Side-chain replacements in a minibinder against UreE

The target is the urease accessory protein UreE from Paenibacillus.

Target sequence: MIIEQIVTNIESLDKEEISKRHIEKVYLESADLVKRIQRVKTDHGNEIGIRLKDQRDLIAGDILFMDDKNIIMIDVLSDDLIVISPRSLKEMGTIAHQLGNRHLPAQFEDEEMLVQYDYLVEELLKQLEIPFKREERKVKKAFRHIGHSHG

Starting binder sequence: GKMKKAIDAIKNYFDEKAKNSGKVDLFDLAEYVQDEMLEALDEDDDDLAEFLDDLIDLLDEFFDEKDDEEEMTREDFDDFIEKAEEVEEKYQ

This is the structural model for those sequences.
Amino acid sequence: MIIEQIVTNIESLDKEEISKRHIEKVYLESADLVKRIQRVKTDHGNEIGIRLKDQRDLIAGDILFMDDKNIIMIDVLSDDLIVISPRSLKEMGTIAHQLGNRHLPAQFEDEEMLVQYDYLVEELLKQLEIPFKREERKVKKAFRHIGHSHG
Amino acid sequence: GKMKKAIDAIKNYFDEKAKNSGKVDLFDLAEYVQDEMLEALDEDDDDLAEFLDDLIDLLDEFFDEKDDEEEMTREDFDDFIEKAEEVEEKYQ
């Protein structure tokens, strides 16, 4: 089976539409979300070729296949993250500027800044006394450098 | 230059993978070129990454022509390389 486009995202479906169908999953590392061409295997052992014609990243919950009985969707494996919880706009500005100067990709959720674990980032945060924790978390999107987008 | 080196690396990949059968899985070749493109992005080599992404678009044309077989022969590959060298010229 070759998938040339994404059907929709699971978040766009009503719970009734989801509950009518069996969910088969493709587990990807977050780094693989940027790959528009890849062979993958589902949690049921089915092999699928993904070959997207359009330049876009995969995101968590993307549906590769859907019929009346079945959904095949992307699920993203956890990353080892530093979750930064700045206490003020000044703290957020400070750490975002520092990490931006180091060309580190970041994501932002609510009042948190997420980066992949890096010993030097951890030491910087301790030095700056900015609150953070290290945890495993599933991200929805790949970490990308600013300005490196598909189209 | 670096784009010529990338073409040479693709040739070496094909030669290694094709040495027994004379053919290479088109999906595997496309994934190889994609991996090189992603590495170029990680190294902030935007011109090389754009060039390699253009080569992936060329490979999509071969996918569209091969309904029943996803394999690239030596003749197919030589055609691909000729077109890749033409793409390289626009990055001079």
């Amino acid at each position: 089976m070759i998938i040339e486009q994404i059907v929709t995202n699971i978040e766009s479906l009503d719970k009734e539409e989801i509950s009518k169908r069996h969910i088969e999953k493709v587990y990807l590392e977050s780094a693989d979300l940027v790959k528009r061409i890849q062979r993958v295997k589902t949690d049921h052992g089915n092999e699928i070729g993904i070959r997207l014609k359009d330049q876009r990243d995969l995101i968590a919950g993307d549906i590769l296949f859907m019929d009346d009985k079945n959904i095949i969707m992307i699920d993203v494996l956890s990353d080892d993250l530093i979750v930064i919880s700045p206490r003020s706009l000044k703290e957020m500005g400070t750490i975002a500027h520092q990490l931006g100067n180091r060309h580190l990709p970041a994501q932002f959720e609510d009042e948190e800044m997420l980066v992949q674990y890096d010993y030097l980032v951890e030491e910087l945060l301790k030095q700056l006394e900015i609150p953070f924790k290290r945890e495993e978390r599933k991200v929805k999107k790949a970490f990308r450098h600013i300005g490196h987008s598909h189209g | 230059g670096k784009m010529k080196k990338a073409i040479d690396a693709i040739k070496n990949y094909f030669d290694e993978k094709a040495k027994n059968s004379g053919k290479v899985d088109l999906f595997d070749l496309a994934e190889y070129v994609q991996d090189e493109m992603l590495e170029a992005l990680d190294e902030d080599d935007d011109d090389l990454a754009e060039f390699l992404d253009d080569l992936i678009d060329l490979l999509d044309e071969f996918f569209d022509e091969k309904d029943d077989e996803e394999e690239m022969t030596r003749e197919d590959f030589d055609d691909f390389i000729e077109k890749a060298e033409e793409v390289e010229e626009k990055y001079q």

All structures and outcomes are computed rather than measured, with each effect judged by comparing predicted interfaces.

Trial 1. The binder replacements are Glu31 to Leu, Asp44 to Asn and Phe63 to Tyr. In helix 2, Glu31 packs against the target's Ile37 and Gln38 and hydrogen-bonds to its Arg39 backbone. Loop residue Asp44 grazes target His148, and Phe63 in helix 3 rests on target Arg51. The variant scores below the starting design, which remains the running best. Leu31 retains only Ile37, Asn44 has no lasting contact, and Tyr63 stays on Arg51. Leucine's inability to form the hydrogen bond may contribute, but no replacement is isolated.

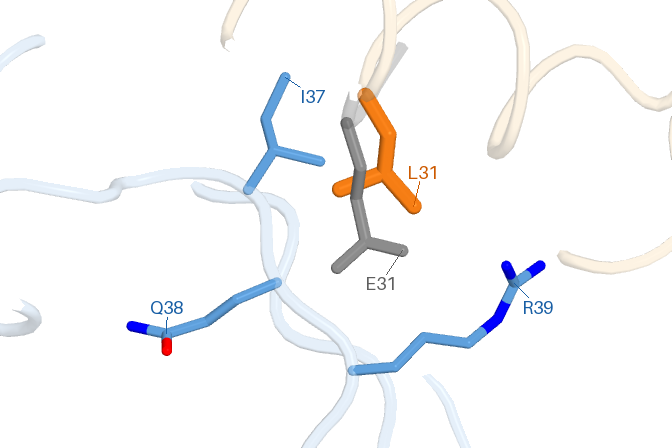
Glu31 to Leu beside target Ile37, Gln38 and Arg39, with the old side chain gray, the new one orange and target residues blue. Only one of the repeated predictions is pictured each time, with dashes for its possible hydrogen bonds; some don't hold up in repeat predictions, and the text doesn't count them.

Trial 2. Binder Asp53 to Val replaces a helix 3 residue that forms a salt bridge with target Arg36 and a hydrogen bond with Gln55. Predicted binding is essentially unchanged, and Asp53 stays. Val53 makes no persistent target contact, but binder Asp57 picks up a hydrogen bond to Gln55 and Asp60 pairs with target Lys53. Neighboring acids probably compensate.

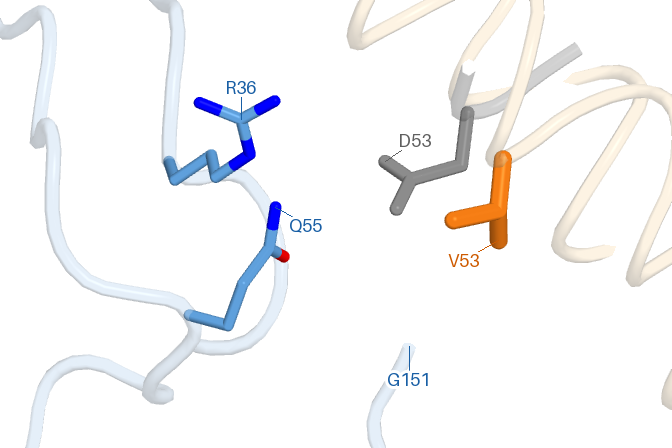
Asp53 to Val, with target Arg36 and Gln55.

Trial 3. Binder Met37 to His alters a helix 2 residue with no stable target contact. The replacement is computed to be strongly unfavorable and is dropped. The variant cannot be placed reliably on the target. The contacts do not explain this, although a rigid, polar ring might disturb the binder's own helix packing.

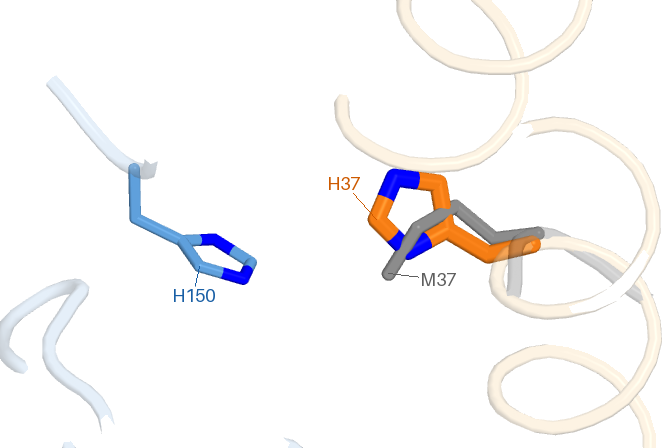
Met37 to His near target His150, with the variant overlaid on the earlier design's pose.

Trial 4. The binder receives Tyr32 to Val, Met37 to Gln and Phe63 to Met. The first two residues, in helix 2, have no lasting target contact, while Phe63 lies against target Arg51. The calculation favors the combination, which becomes the running best. Val32 and Gln37 remain out of contact, Met63 reaches both Ile37 and Arg51, and binder Asp53 and Ile56 gain contacts with target Arg36. Flexible methionine may let helix 3 settle more closely, though credit belongs to the set.

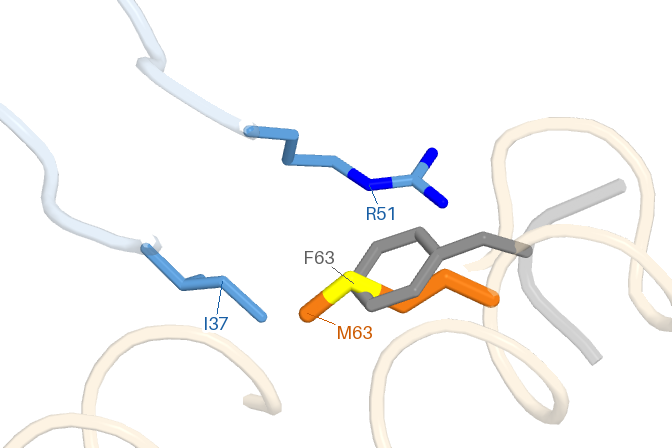
Phe63 to Met, with target Ile37 and Arg51.

Trial 5. The binder replacements are Leu41 to Ser, Met63 to Trp and Asp64 to Gln. Leu41 in helix 2 has a backbone hydrogen bond with target His145, and Met63 contacts Ile37 and Arg51. Asp64 in helix 3 forms salt bridges with target Arg51 and Lys53 but sits near the like-charged Glu4. The variant scores level with the running best and is not kept. Ser41 only brushes His148, Trp63 keeps Arg51, and Gln64 grazes Lys53. A restored salt bridge from binder Asp28 to target Arg39 may help offset the losses.

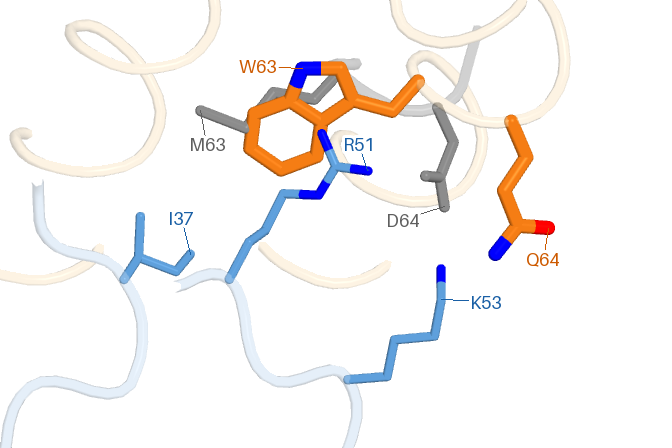
Asp64 to Gln and Met63 to Trp, with target Ile37, Arg51 and Lys53.

Trial 6. Binder helix 2 receives Phe27 to Leu, Gln34 to Val and Leu41 to Gly. Phe27 covers target Ile2, Ile37, Gln38, Arg39, Gly49 and Arg51. Gln34 touches Lys35 and hydrogen-bonds to the backbone of Arg36 and Ile37, while Leu41 contacts His145. The set is computed to be neutral, so the running best stands. Leu27 retains Ile37, Arg39 and Gly49, Val34 packs against Lys35 and Ile37, and Gly41 skims His148. Nonpolar packing, together with renewed bonds from binder Asp28 and Glu31 to Arg39, plausibly balances what is lost.

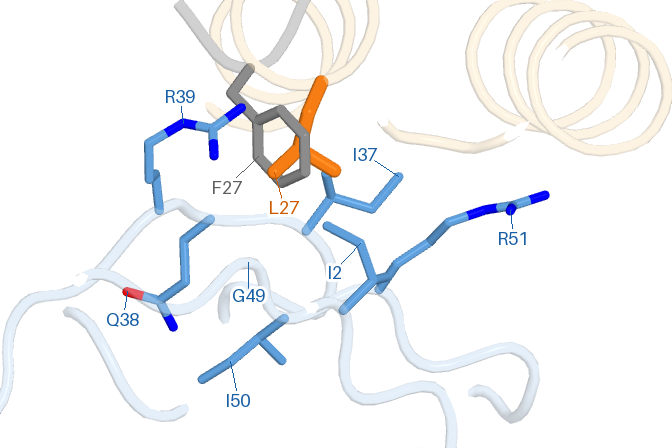
Phe27 to Leu, with target residues including Ile37, Arg39, Gly49 and Arg51.

Trial 7. Binder Leu41 to Glu changes the residue whose backbone bonds to target His145. This replacement is predicted to boost binding and joins the running best. Glu41 forms a salt bridge with target Arg144, and binder Asp28 again pairs with Arg39. A long acidic side chain probably suits this basic loop, offering a charge partner that leucine, serine and glycine cannot.

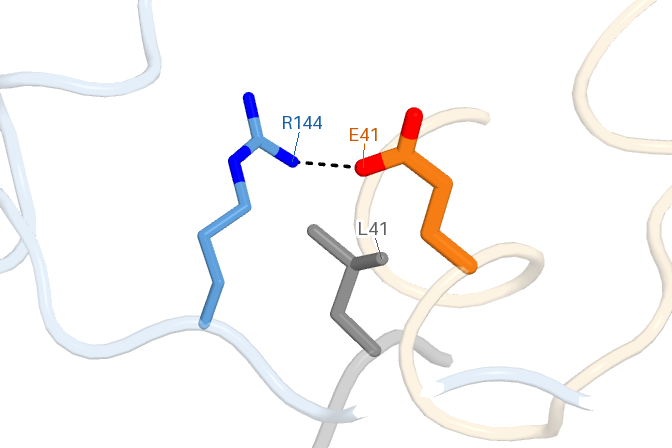
Leu41 to Glu, with target Arg144.

Trial 8. Binder Asp64 to Gln is now made alone, at the acid that pairs with target Arg51 and Lys53 near Glu4. Predicted binding is weaker, and Asp64 is retained. Gln64 has only marginal contact with the basic pair, and binder Asp60 loses its salt bridge to Lys53. The attraction apparently outweighs any repulsion from Glu4. In trial 5, the accompanying replacements or the different background may have masked this cost.

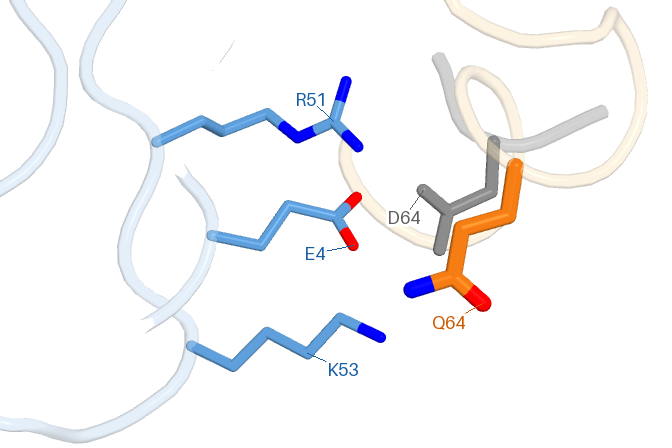
Asp64 to Gln, with target Glu4, Arg51 and Lys53.

Trial 9. The binder receives Glu31 to Met, Gln34 to Tyr and Ile56 to Glu. Glu31 lies against target Ile37 and Gln38. Gln34 contacts Lys35 and Ile37 and bonds to the Arg36 and Ile37 backbone, while Ile56 in helix 3 packs against Arg36 and Ile37. The variant scores far below the running best and is discarded. No dependable binding arrangement emerges. All three positions meet Ile37, so a bulky ring or a buried charge could disrupt the fit there, but their effects cannot be separated.

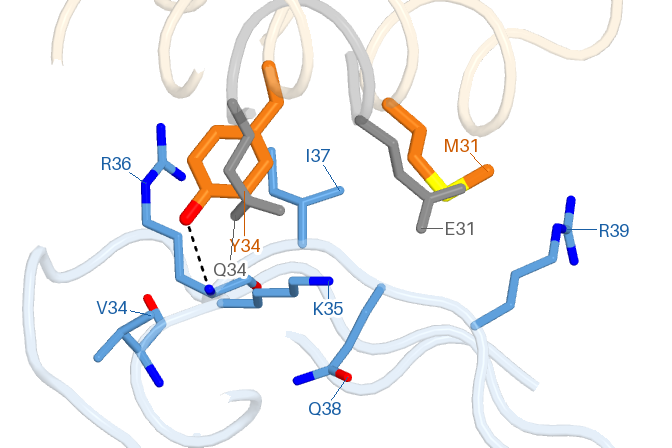
Gln34 to Tyr and Glu31 to Met, with target Val34 through Arg39.

Trial 10. The binder replacements are Asp25 to Leu, Phe27 to Gln and Asp28 to Trp. Asp25, in a loop, and Asp28, in helix 2, form salt bridges with target Arg39. Phe27 spans Ile37, Gln38, Arg39, Gly49 and Arg51. The calculation strongly disfavors the set, and none of it is kept. The predicted placement becomes unreliable. Removing Arg39's acidic partners while making position 27 polar probably dismantles an anchoring patch, with individual contributions unknown.

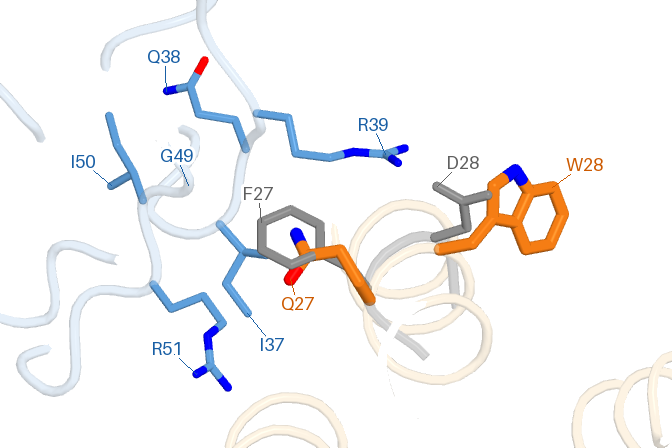
Phe27 to Gln and Asp28 to Trp, with target Ile37 to Arg39 and Gly49 to Arg51.

Trial 11. Binder Gln34 to Thr replaces the amide that packs against target Lys35 and Ile37 and bonds to the Arg36 and Ile37 backbone. The replacement is predicted to diminish binding, so Gln34 stays. Thr34 touches only Lys35 and is probably too short to reach the backbone. Valine also lacked those bonds in trial 6, but it packed against Ile37 and came with other replacements.

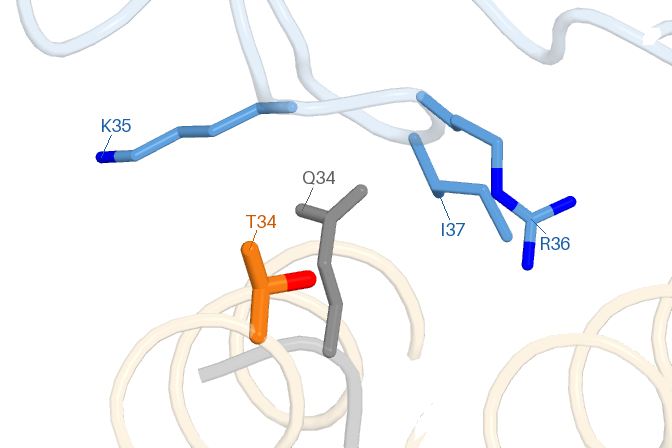
Gln34 to Thr, with target Lys35, Arg36 and Ile37.

Trial 12. Binder Lys5 to Arg affects a helix 1 residue with no regular target contact. The calculation shows no real preference, and Lys5 remains. Arg5 also stays clear of the target, so this charge-preserving exchange presumably leaves the interface alone.

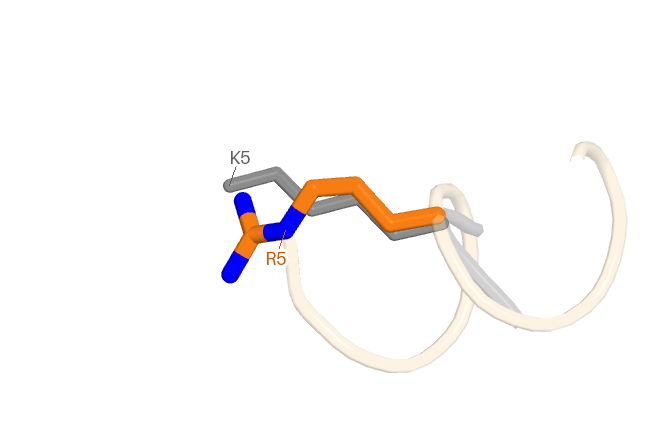
Lys5 to Arg, with no target residue near enough to be drawn.

Trial 13. The binder receives Glu43 to Gln, Asp57 to Glu and Met63 to Leu. Glu43 in helix 2 has no lasting target contact, Asp57 in helix 3 pairs with target Arg36, and Met63 rests on Arg51. The combination is computed to be unfavorable and is set aside. Gln43 stays out of contact and Leu63 keeps Arg51, but Glu57 merely brushes Arg36 and Gln55. Binder Asp53 also loses its salt bridge to Arg36. Poorer charge pairing there is a plausible cause, though not an isolated one.

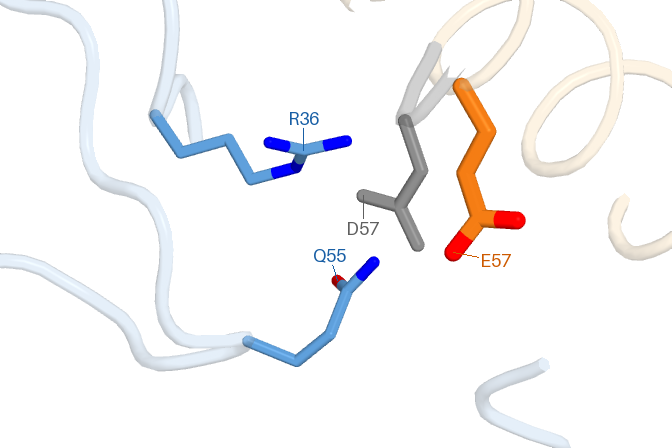
Asp57 to Glu, with target Arg36 and Gln55.

Trial 14. Binder Asp45 to Glu lengthens a loop residue that has no persistent target contact. The variant scores about the same as the running best, which is unchanged. Glu45 finds no stable partner either, so the extra reach appears to add nothing.

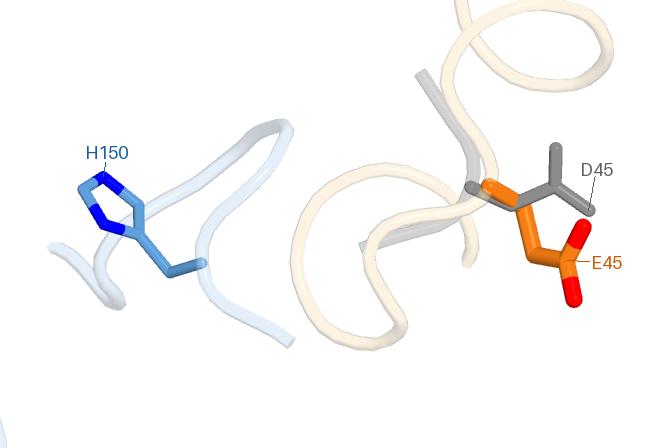
Asp45 to Glu, with target His150.

Trial 15. Binder Asp60 to Ser replaces a helix 3 residue that packs against target Arg51 and Lys53, forms salt bridges with them, and has a backbone hydrogen bond with Arg51. Predicted binding is stronger, and the variant becomes the running best. Ser60 keeps the backbone bond and hydrogen-bonds to Arg51 through its side chain, while the salt bridges disappear. A small, neutral residue may ease charge crowding between binder Asp57 and Asp64, the latter still pairing with Arg51 and Lys53.

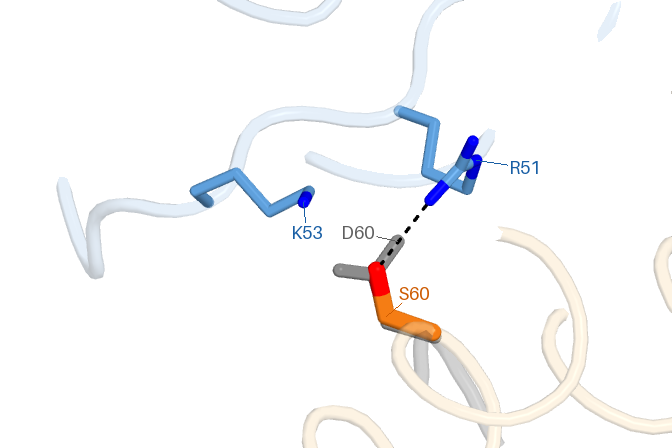
Asp60 to Ser, with target Arg51 and Lys53.

Trial 16. The binder replacements are Leu38 to Met, Asp57 to Ser and Glu69 to His. Leu38 in helix 2 packs against target Val34, Asp57 pairs with Arg36, and loop residue Glu69 has no stable contact. The set is disfavored by the calculation and is not adopted. Met38 keeps Val34, Ser57 hydrogen-bonds to Arg36 and Gln55, and His69 grazes Arg51. As in trial 13, lost charge pairing with Arg36 may matter, but position 57 is never changed alone.

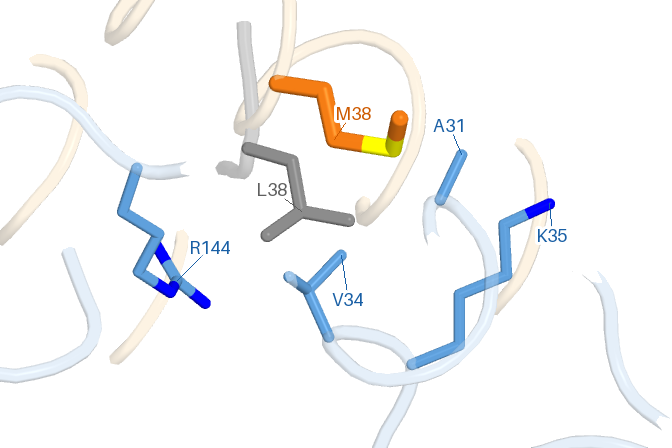
Leu38 to Met, with target Ala31, Val34, Lys35 and Arg144.

The best design overall comes from trial 15 and carries Tyr32 to Val, Met37 to Gln, Leu41 to Glu, Asp60 to Ser and Phe63 to Met. It scores far above the starting design, and its interface is predicted with confidence.

Final binder sequence: GKMKKAIDAIKNYFDEKAKNSGKVDLFDLAEVVQDEQLEAEDEDDDDLAEFLDDLIDLLSEFMDEKDDEEEMTREDFDDFIEKAEEVEEKYQ

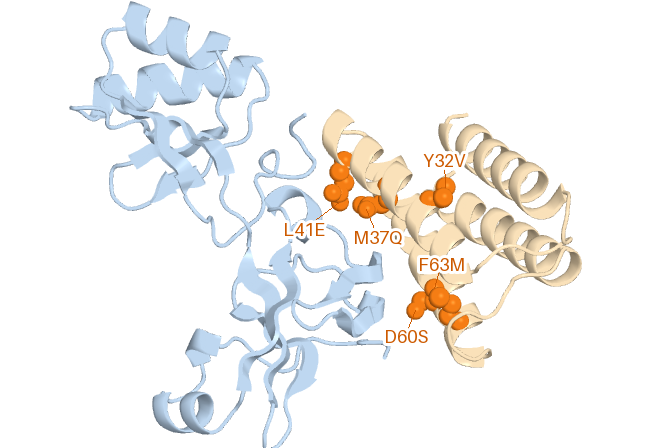
The final complex, with the target pale blue, the binder pale orange and side chains that differ from the start as orange spheres.

For this target, the predictions favor a binder that covers Ile37 and surrounds it with partners for the nearby basic residues. Binder helix 2 supplies nonpolar packing through Phe27, where leucine is tolerated in combination, and Leu38, which meets target Val34. Glu31 lies against Ile37, and Gln34 provides a long amide that reaches the target backbone. In helix 3, Ile56 packs against Arg36 and Ile37, and flexible Met63 against Arg51.

Acids are favored at binder position 41, facing target Arg144, and position 64, facing Arg51 and Lys53. Less directly, the results support keeping Asp25 and Asp28 for Arg39 and Asp57 for Arg36. Not every salt bridge helps: Asp53 is replaceable in the starting design, and position 60 does better with a small, neutral hydrogen-bonding residue.

The predictions argue against threonine at binder position 34, glutamine at 64 and histidine at 37. They also disfavor combinations that put bulk and charge against target Ile37, or that strip Arg39 of both its acidic and nonpolar partners.